The target was the YqaJ viral recombinase domain-containing protein from Roseburia.

Target sequence: MEFTEQEKKVLADKYETFKEEIELAMIQNCIVECELYSLLAEIIRGTKSGEKISLRDVSVRRKTKLSMWLHGAAGFPDFVVLEREKSRNARRYGCVEIKCPGKSNILRITKQVKGHIISYGRVIYTNGLQWKFYRVDKEPVKVIVLGRIDPDNQDSVIWEPVDNWYKLMSFLEDWNWKS

Starting minibinder sequence: DDFDPNDPEDRVRAIYKFFKGSKNAEPYFKKMIGILKSKLSFAEKRRRLDKILRKLLDIDEEEEQQ

Co-folded model of the target and the binder:
Amino acid sequence: MEFTEQEKKVLADKYETFKEEIELAMIQNCIVECELYSLLAEIIRGTKSGEKISLRDVSVRRKTKLSMWLHGAAGFPDFVVLEREKSRNARRYGCVEIKCPGKSNILRITKQVKGHIISYGRVIYTNGLQWKFYRVDKEPVKVIVLGRIDPDNQDSVIWEPVDNWYKLMSFLEDWNWKS
Amino acid sequence: DDFDPNDPEDRVRAIYKFFKGSKNAEPYFKKMIGILKSKLSFAEKRRRLDKILRKLLDIDEEEEQQ
Repeated sequence: MEFTEQEKKVLADKYETFKEEIELAMIQNCIVECELYSLLAEIIRGTKSGEKISLRDVSVRRKTKLSMWLHGAAGFPDFVVLEREKSRNARRYGCVEIKCPGKSNILRITKQVKGHIISYGRVIYTNGLQWKFYRVDKEPVKVIVLGRIDPDNQDSVIWEPVDNWYKLMSFLEDWNWKS
Repeated sequence: DDFDPNDPEDRVRAIYKFFKGSKNAEPYFKKMIGILKSKLSFAEKRRRLDKILRKLLDIDEEEEQQ
């Protein structure tokens, strides 16, 4: 989808806030996976596609009889994407896997992510700076890069132009968890 | 494109898509077909397919590392 100029202004303000939060967490030495959970979940939940689903943090869930249906072949993801059904057996639509941004600036597919793709069918794989969208395929259907950690200063991010943020938001708005 | 992660047939197609071309995966593809043709519940089919998937993920990782 395309955004109006007024929508872009609102999105640009949100992007400045997002960038500031990432840089603060890095400088304050608090950039761990759980710091990213609320920030990235807010982004996903704030879109039309995110409003249609139930995004649940299962990152610390233990495998039990009650939680077994949330469990994938490669374990629990960070978030499971469920149908908005008030039921213990709400349909699973996908998952979100979150990593800290690291020295390599490369978000590589892993054994765990391959398992999640097959078990959940739709996976957002992201470290906040790189966003990869998978359907059932080894190759992502979309990759959007917002920035990379400066190889010469690990407290700093080299940000891509704001247009990449608009592309991410547009893709998230149109992302279909249900098919 | 319309993948249902809860459908055993879709899961087998996904596993095959990911691991086709691996010689070491071939025996598991036959086992998956047997699971699909069985009288097992959907839940038990998924459990058995997930066990195979975990083994195939290990094989795939070993093959990527040499």

All structures and effects described here were computed, not measured by experiment.

## Variant 1

The D2N+K17Y+I33A variant was set against the starting design, and its predicted binding was about the same. In the binder's first helix, K17 had formed a salt bridge with target D137 and a hydrogen bond to the target V136 backbone. Tyrosine gave these up but still lay against D137 and hydrogen-bonded to it, possibly an even trade. Binder positions 2 and 33 made little or no contact. The starting design remained the current lead.

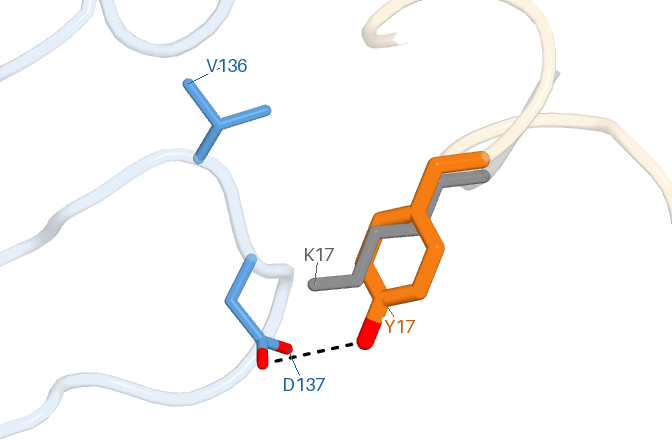
K17Y is shown with target V136 and D137, with the old side chain gray, the new one orange and target residues blue. These views use one predicted model apiece and draw its polar contacts as dashes; the text counts only contacts that most of the models share.

## Variant 2

For binding to the target, F3E+K17M+E61K was predicted to be detrimental. The binder's loop residue F3 had rested on target G121 and V136, whereas glutamate only grazed target R91. Binder M17 and K61 made no lasting contact, forfeiting salt bridges to target D137 and K111, respectively. Any of these losses could have mattered, and the changes were dropped.

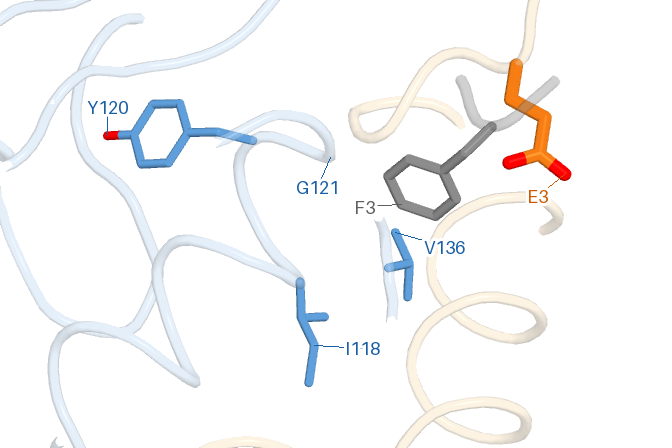
F3E is shown with target I118, Y120, G121 and V136.

## Variant 3

The K17A+L57V variant was assessed next, and its modelled binding was weaker than that of the current lead. L57, in the binder's third helix, had lain against target K111, K114 and G115, and the shorter valine no longer reached G115. Alanine lost the contacts of binder K17, while binder F18 lost its contact with target V136 and its hydrogen bond to target K138. Neither change was kept.

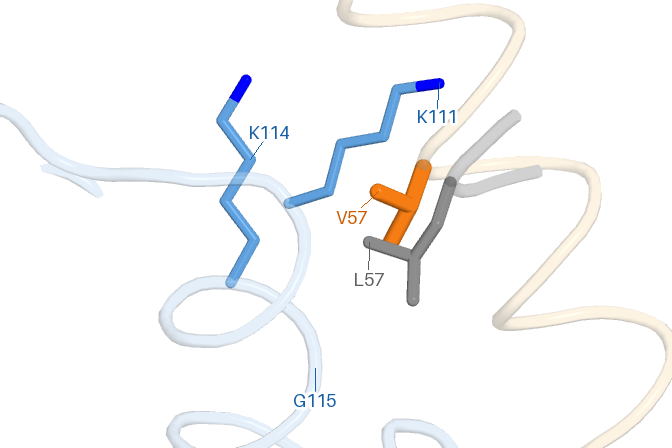
L57V is shown with target K111, K114 and G115.

## Variant 4

F3L+R54D+L57A was predicted to make a far looser binder than the current lead. The replaced residues had touched target G121 and V136, the loop at A73, and the helix around K114, respectively. The variant could not be placed reliably on the target, so no new contacts could explain the result. It was discarded.

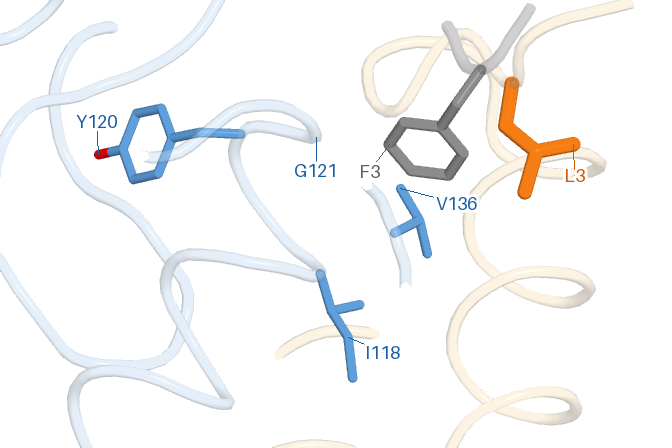
F3L is shown with target I118, Y120, G121 and V136.

## Variant 5

L57A+E61N was evaluated for its effect on binding, and the prediction was strongly unfavorable. Binder A57 reached only target K111, while N61 exchanged a salt bridge with that lysine for a hydrogen bond to target K114. Binder K17 and F18 also lost contacts. Every variant that shortened L57 had fared worse, suggesting that its bulk mattered, although it was never changed alone. The current lead stood.

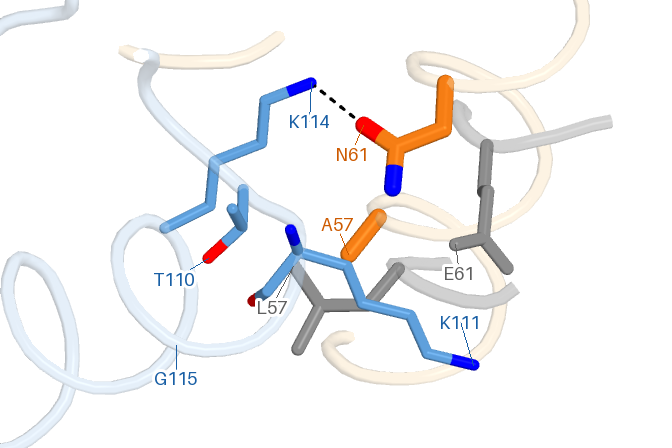
L57A+E61N is shown with target T110, K111, K114 and G115.

## Variant 6

For predicted binding, A14L+F18I+E64F was highly detrimental. The ring of binder F18 had spanned the target's helix (K114, I117, I118) and loop (V136, D137, K138), but isoleucine retained only K114 and I118. Binder position 64 lost its salt bridge to target K114. Binder L14 reached further than alanine, apparently without making up for these losses, and the variant was set aside.

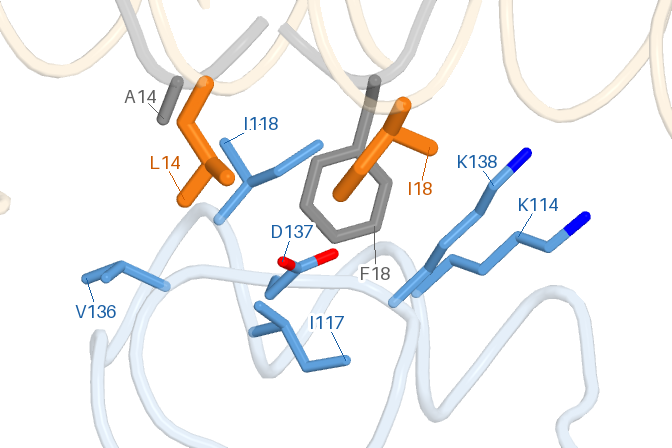
A14L+F18I is shown with target K114, I117, I118 and V136 to K138.

## Variant 7

When the D4R+E64I variant was set against the current lead, its computed binding was indistinguishable. Binder D4 had only brushed target R91, and arginine found no steady partner. The salt bridges from binder E64 to target K114 and from binder E61 to target K111 both disappeared, suggesting that they were dispensable, as exposed ion pairs often are. The changes were not carried forward.

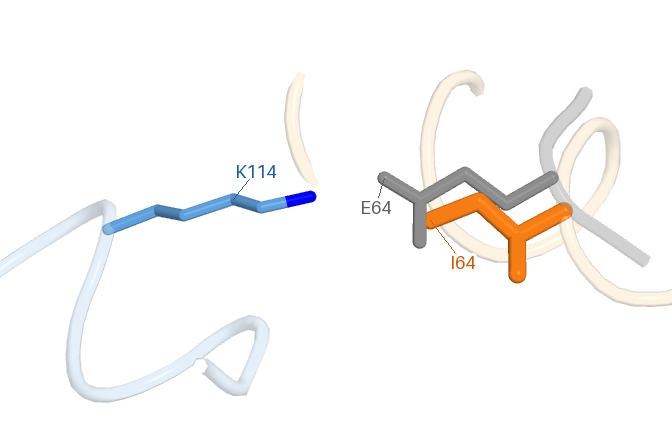
E64I is shown with target K114.

## Variant 8

The R11Y+F18Y variant was predicted to bind more strongly than the current lead. Binder R11 had hydrogen-bonded to the target S119 backbone but sat near the positive charge of target R92. Tyrosine removed that likely repulsion and settled against target I118, while binder Y18 preserved most of the phenylalanine's contacts.

Elsewhere, binder D2 gained a salt bridge to target R122, although binder K17 lost its own and binder R46 approached target R92. Position 11 offered a plausible explanation, but neither change was isolated. This variant became the current lead.

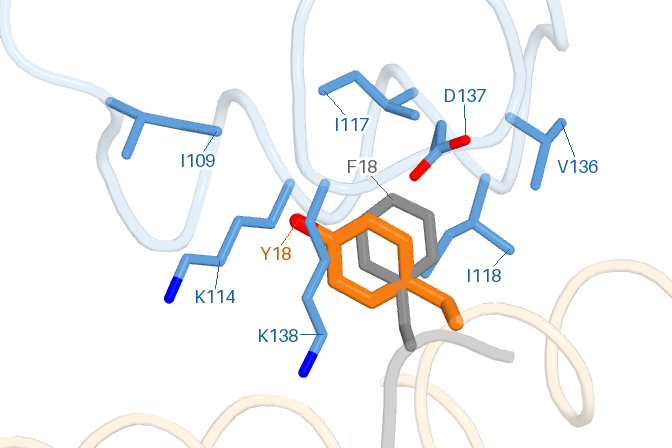
F18Y is shown with target I109, K114, I117, I118 and V136 to K138.

## Variant 9

Y18L+R46E was expected to make a looser binder than the current lead. Binder L18 kept most of the tyrosine's partners and gained some loop contact, but lost target K114. Binder E46 removed the like-charge pairing with target R92 and made no steady contact. The links from binder D2 to target R122 and binder R54 to the target A73 backbone also broke. These mixed shifts left the cause unclear, and neither change was kept.

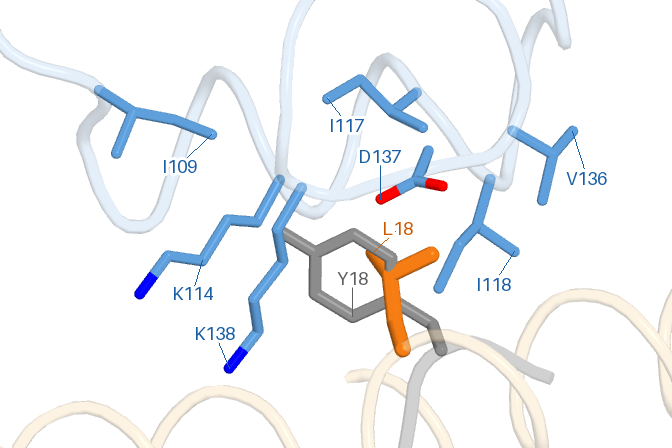
Y18L is shown with target I109, K114, I117, I118 and V136 to K138.

## Variant 10

A14L+Y18F was evaluated, and its predicted effect on binding was neutral. Binder L14 added target I118 to the alanine's contact with V136. Binder F18 lost target K114 and gained V136, as leucine had, so losing K114 alone seemed insufficient to explain the previous result. Either aromatic ring appeared acceptable, and the current lead was unchanged.

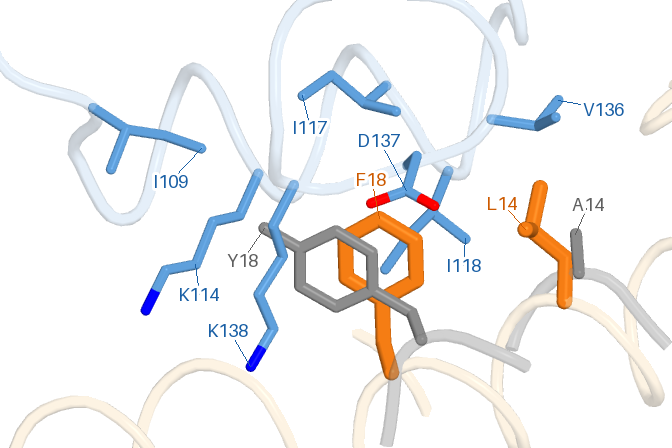
A14L+Y18F is shown with target I109, K114, I117, I118 and V136 to K138.

## Variant 11

Set against the current lead, the F3Y+A14L variant had inferior predicted binding. Binder Y3 only skimmed target V136, where phenylalanine had packed, and binder K17 lost its hydrogen bond to that residue. Binder L14 made the same contacts as in the neutral variant 10, which pointed toward F3Y without proving it responsible. Both changes were dropped.

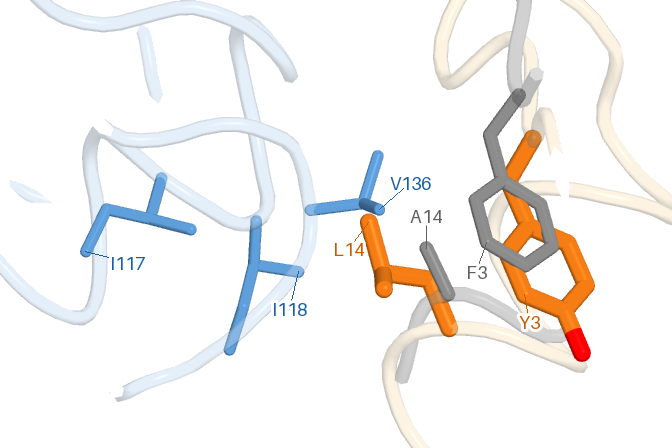
F3Y+A14L is shown with target I117, I118 and V136.

## Variant 12

For binding to the target, D1Q+K17Y+D50H was computed to be beneficial. In the binder's third helix, D50 had simply rested on target A73. Histidine, which can donate hydrogen bonds as well as accept them, bonded to the backbone of target H71 and A73 and lay against G72 and A73.

Binder Q1 formed a backbone-to-backbone hydrogen bond with target V136, while binder Y17 covered target V136 and D137 and hydrogen-bonded to the latter. K17Y had appeared in the neutral variant 1, hinting that the other changes contributed. All three were carried into the new current lead.

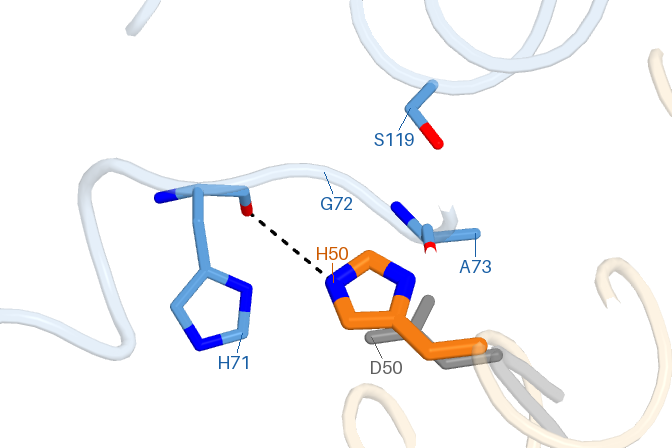
D50H is shown with target H71, G72, A73 and S119.

## Variant 13

The Y11G+L53I+L57W variant was assessed, and its predicted binding was far weaker than that of the current lead. Glycine removed the binder ring that had covered target I118 and S119, isoleucine altered the shape facing target A73 and I118, and tryptophan may have crowded the target helix at G115. No dependable model of the complex emerged to test these ideas, and the variant was discarded.

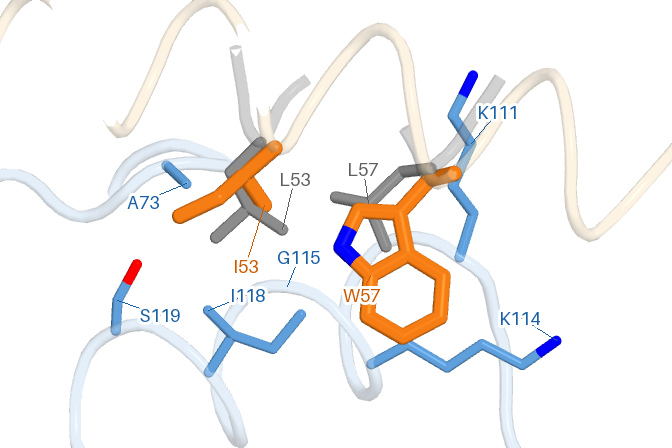
L53I+L57W is shown with target A73, K111, K114, G115, I118 and S119.

## Variant 14

L53F+D58E was predicted to make a much looser binder than the current lead. Binder F53 kept target A73 and I118 and added G115, but binder F19 lost its contact with I118, perhaps because the larger ring disturbed the fit. Binder E58, despite its unchanged charge, lost the aspartate's salt bridge to target K111. Preserving chemical class had apparently not been enough, and the current lead stood.

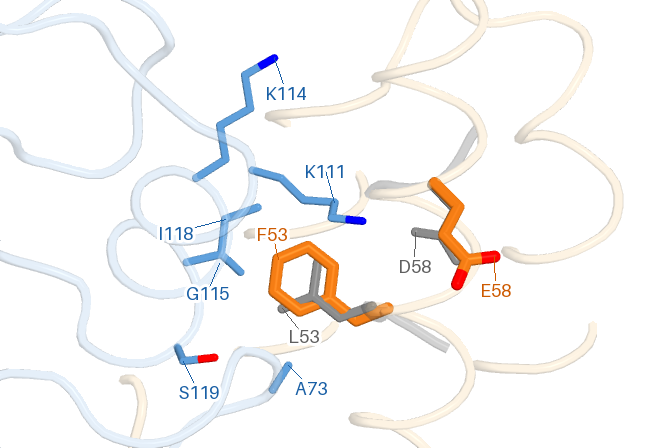
L53F+D58E is shown with target A73, K111, K114, G115, I118 and S119.

## Variant 15

F3Y+R46L+E64Q was evaluated for binding, and the prediction was unfavorable. Binder Y3 gained a hydrogen bond to the target I118 backbone, but neighboring binder residues D2 and P5 lost contacts. Binder L46 traded a hydrogen bond to target H71 for packing against W69, and binder Q64 lost the salt bridge to target K114. As in variant 11, tyrosine may have unsettled the binder's loop. None of the changes was kept.

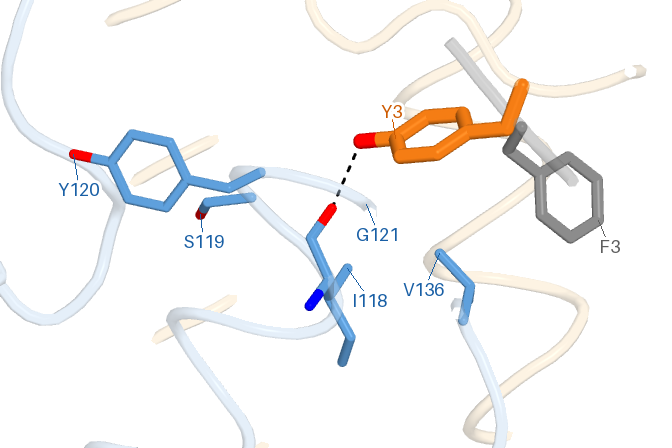
F3Y is shown with target I118 to G121 and V136.

## Variant 16

The A14L+L53Q+R54H variant was set against the current lead, and its modelled binding was far inferior. Binder Q53 lost target A73 and put a polar amide beside the hydrophobic target I118, probably a poor match. Binder H54 escaped the like charge of target K63 and kept its hydrogen bond to A73, but no longer packed there. Binder L14 added no partner. The changes were dropped.

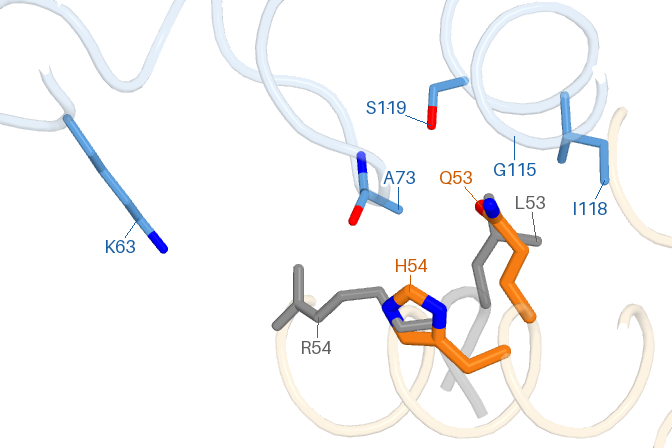
L53Q+R54H is shown with target K63, A73, G115, I118 and S119.

## The final design

The best design was variant 12, which carried D1Q+R11Y+K17Y+F18Y+D50H relative to the start. It was predicted to bind far better than the starting design, and its interface was modelled with confidence.

Final sequence: QDFDPNDPEDYVRAIYYYFKGSKNAEPYFKKMIGILKSKLSFAEKRRRLHKILRKLLDIDEEEEQQ

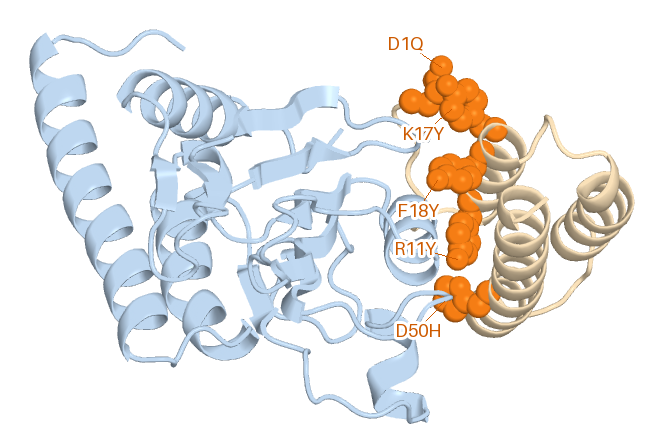
The final complex is shown with the target pale blue, the binder pale orange and the changed side chains as orange spheres.

The predictions favored a closely fitted nonpolar surface over the target helix from K111 to S119, especially around I118. On the binder, this meant leucines at 53 and 57, an aromatic ring at 18, and tyrosine rather than arginine at 11. Around that core, they favored binder F3 against target V136, and side chains that both packed and hydrogen-bonded: binder H50 against the target's H71 to A73 loop and, less clearly, binder Y17 against target D137. Acidic binder residues complemented target K111 and K114, with D58 possibly important and the salt bridges of E61 and E64 apparently expendable.

The predictions disfavored variants that resized or reshaped binder L53 or L57, made position 53 polar, put an aliphatic residue at 18, or replaced F3. Enlarging binder A14 brought no evident gain. Because every variant combined several changes, these preferences remained inferences from the series as a whole.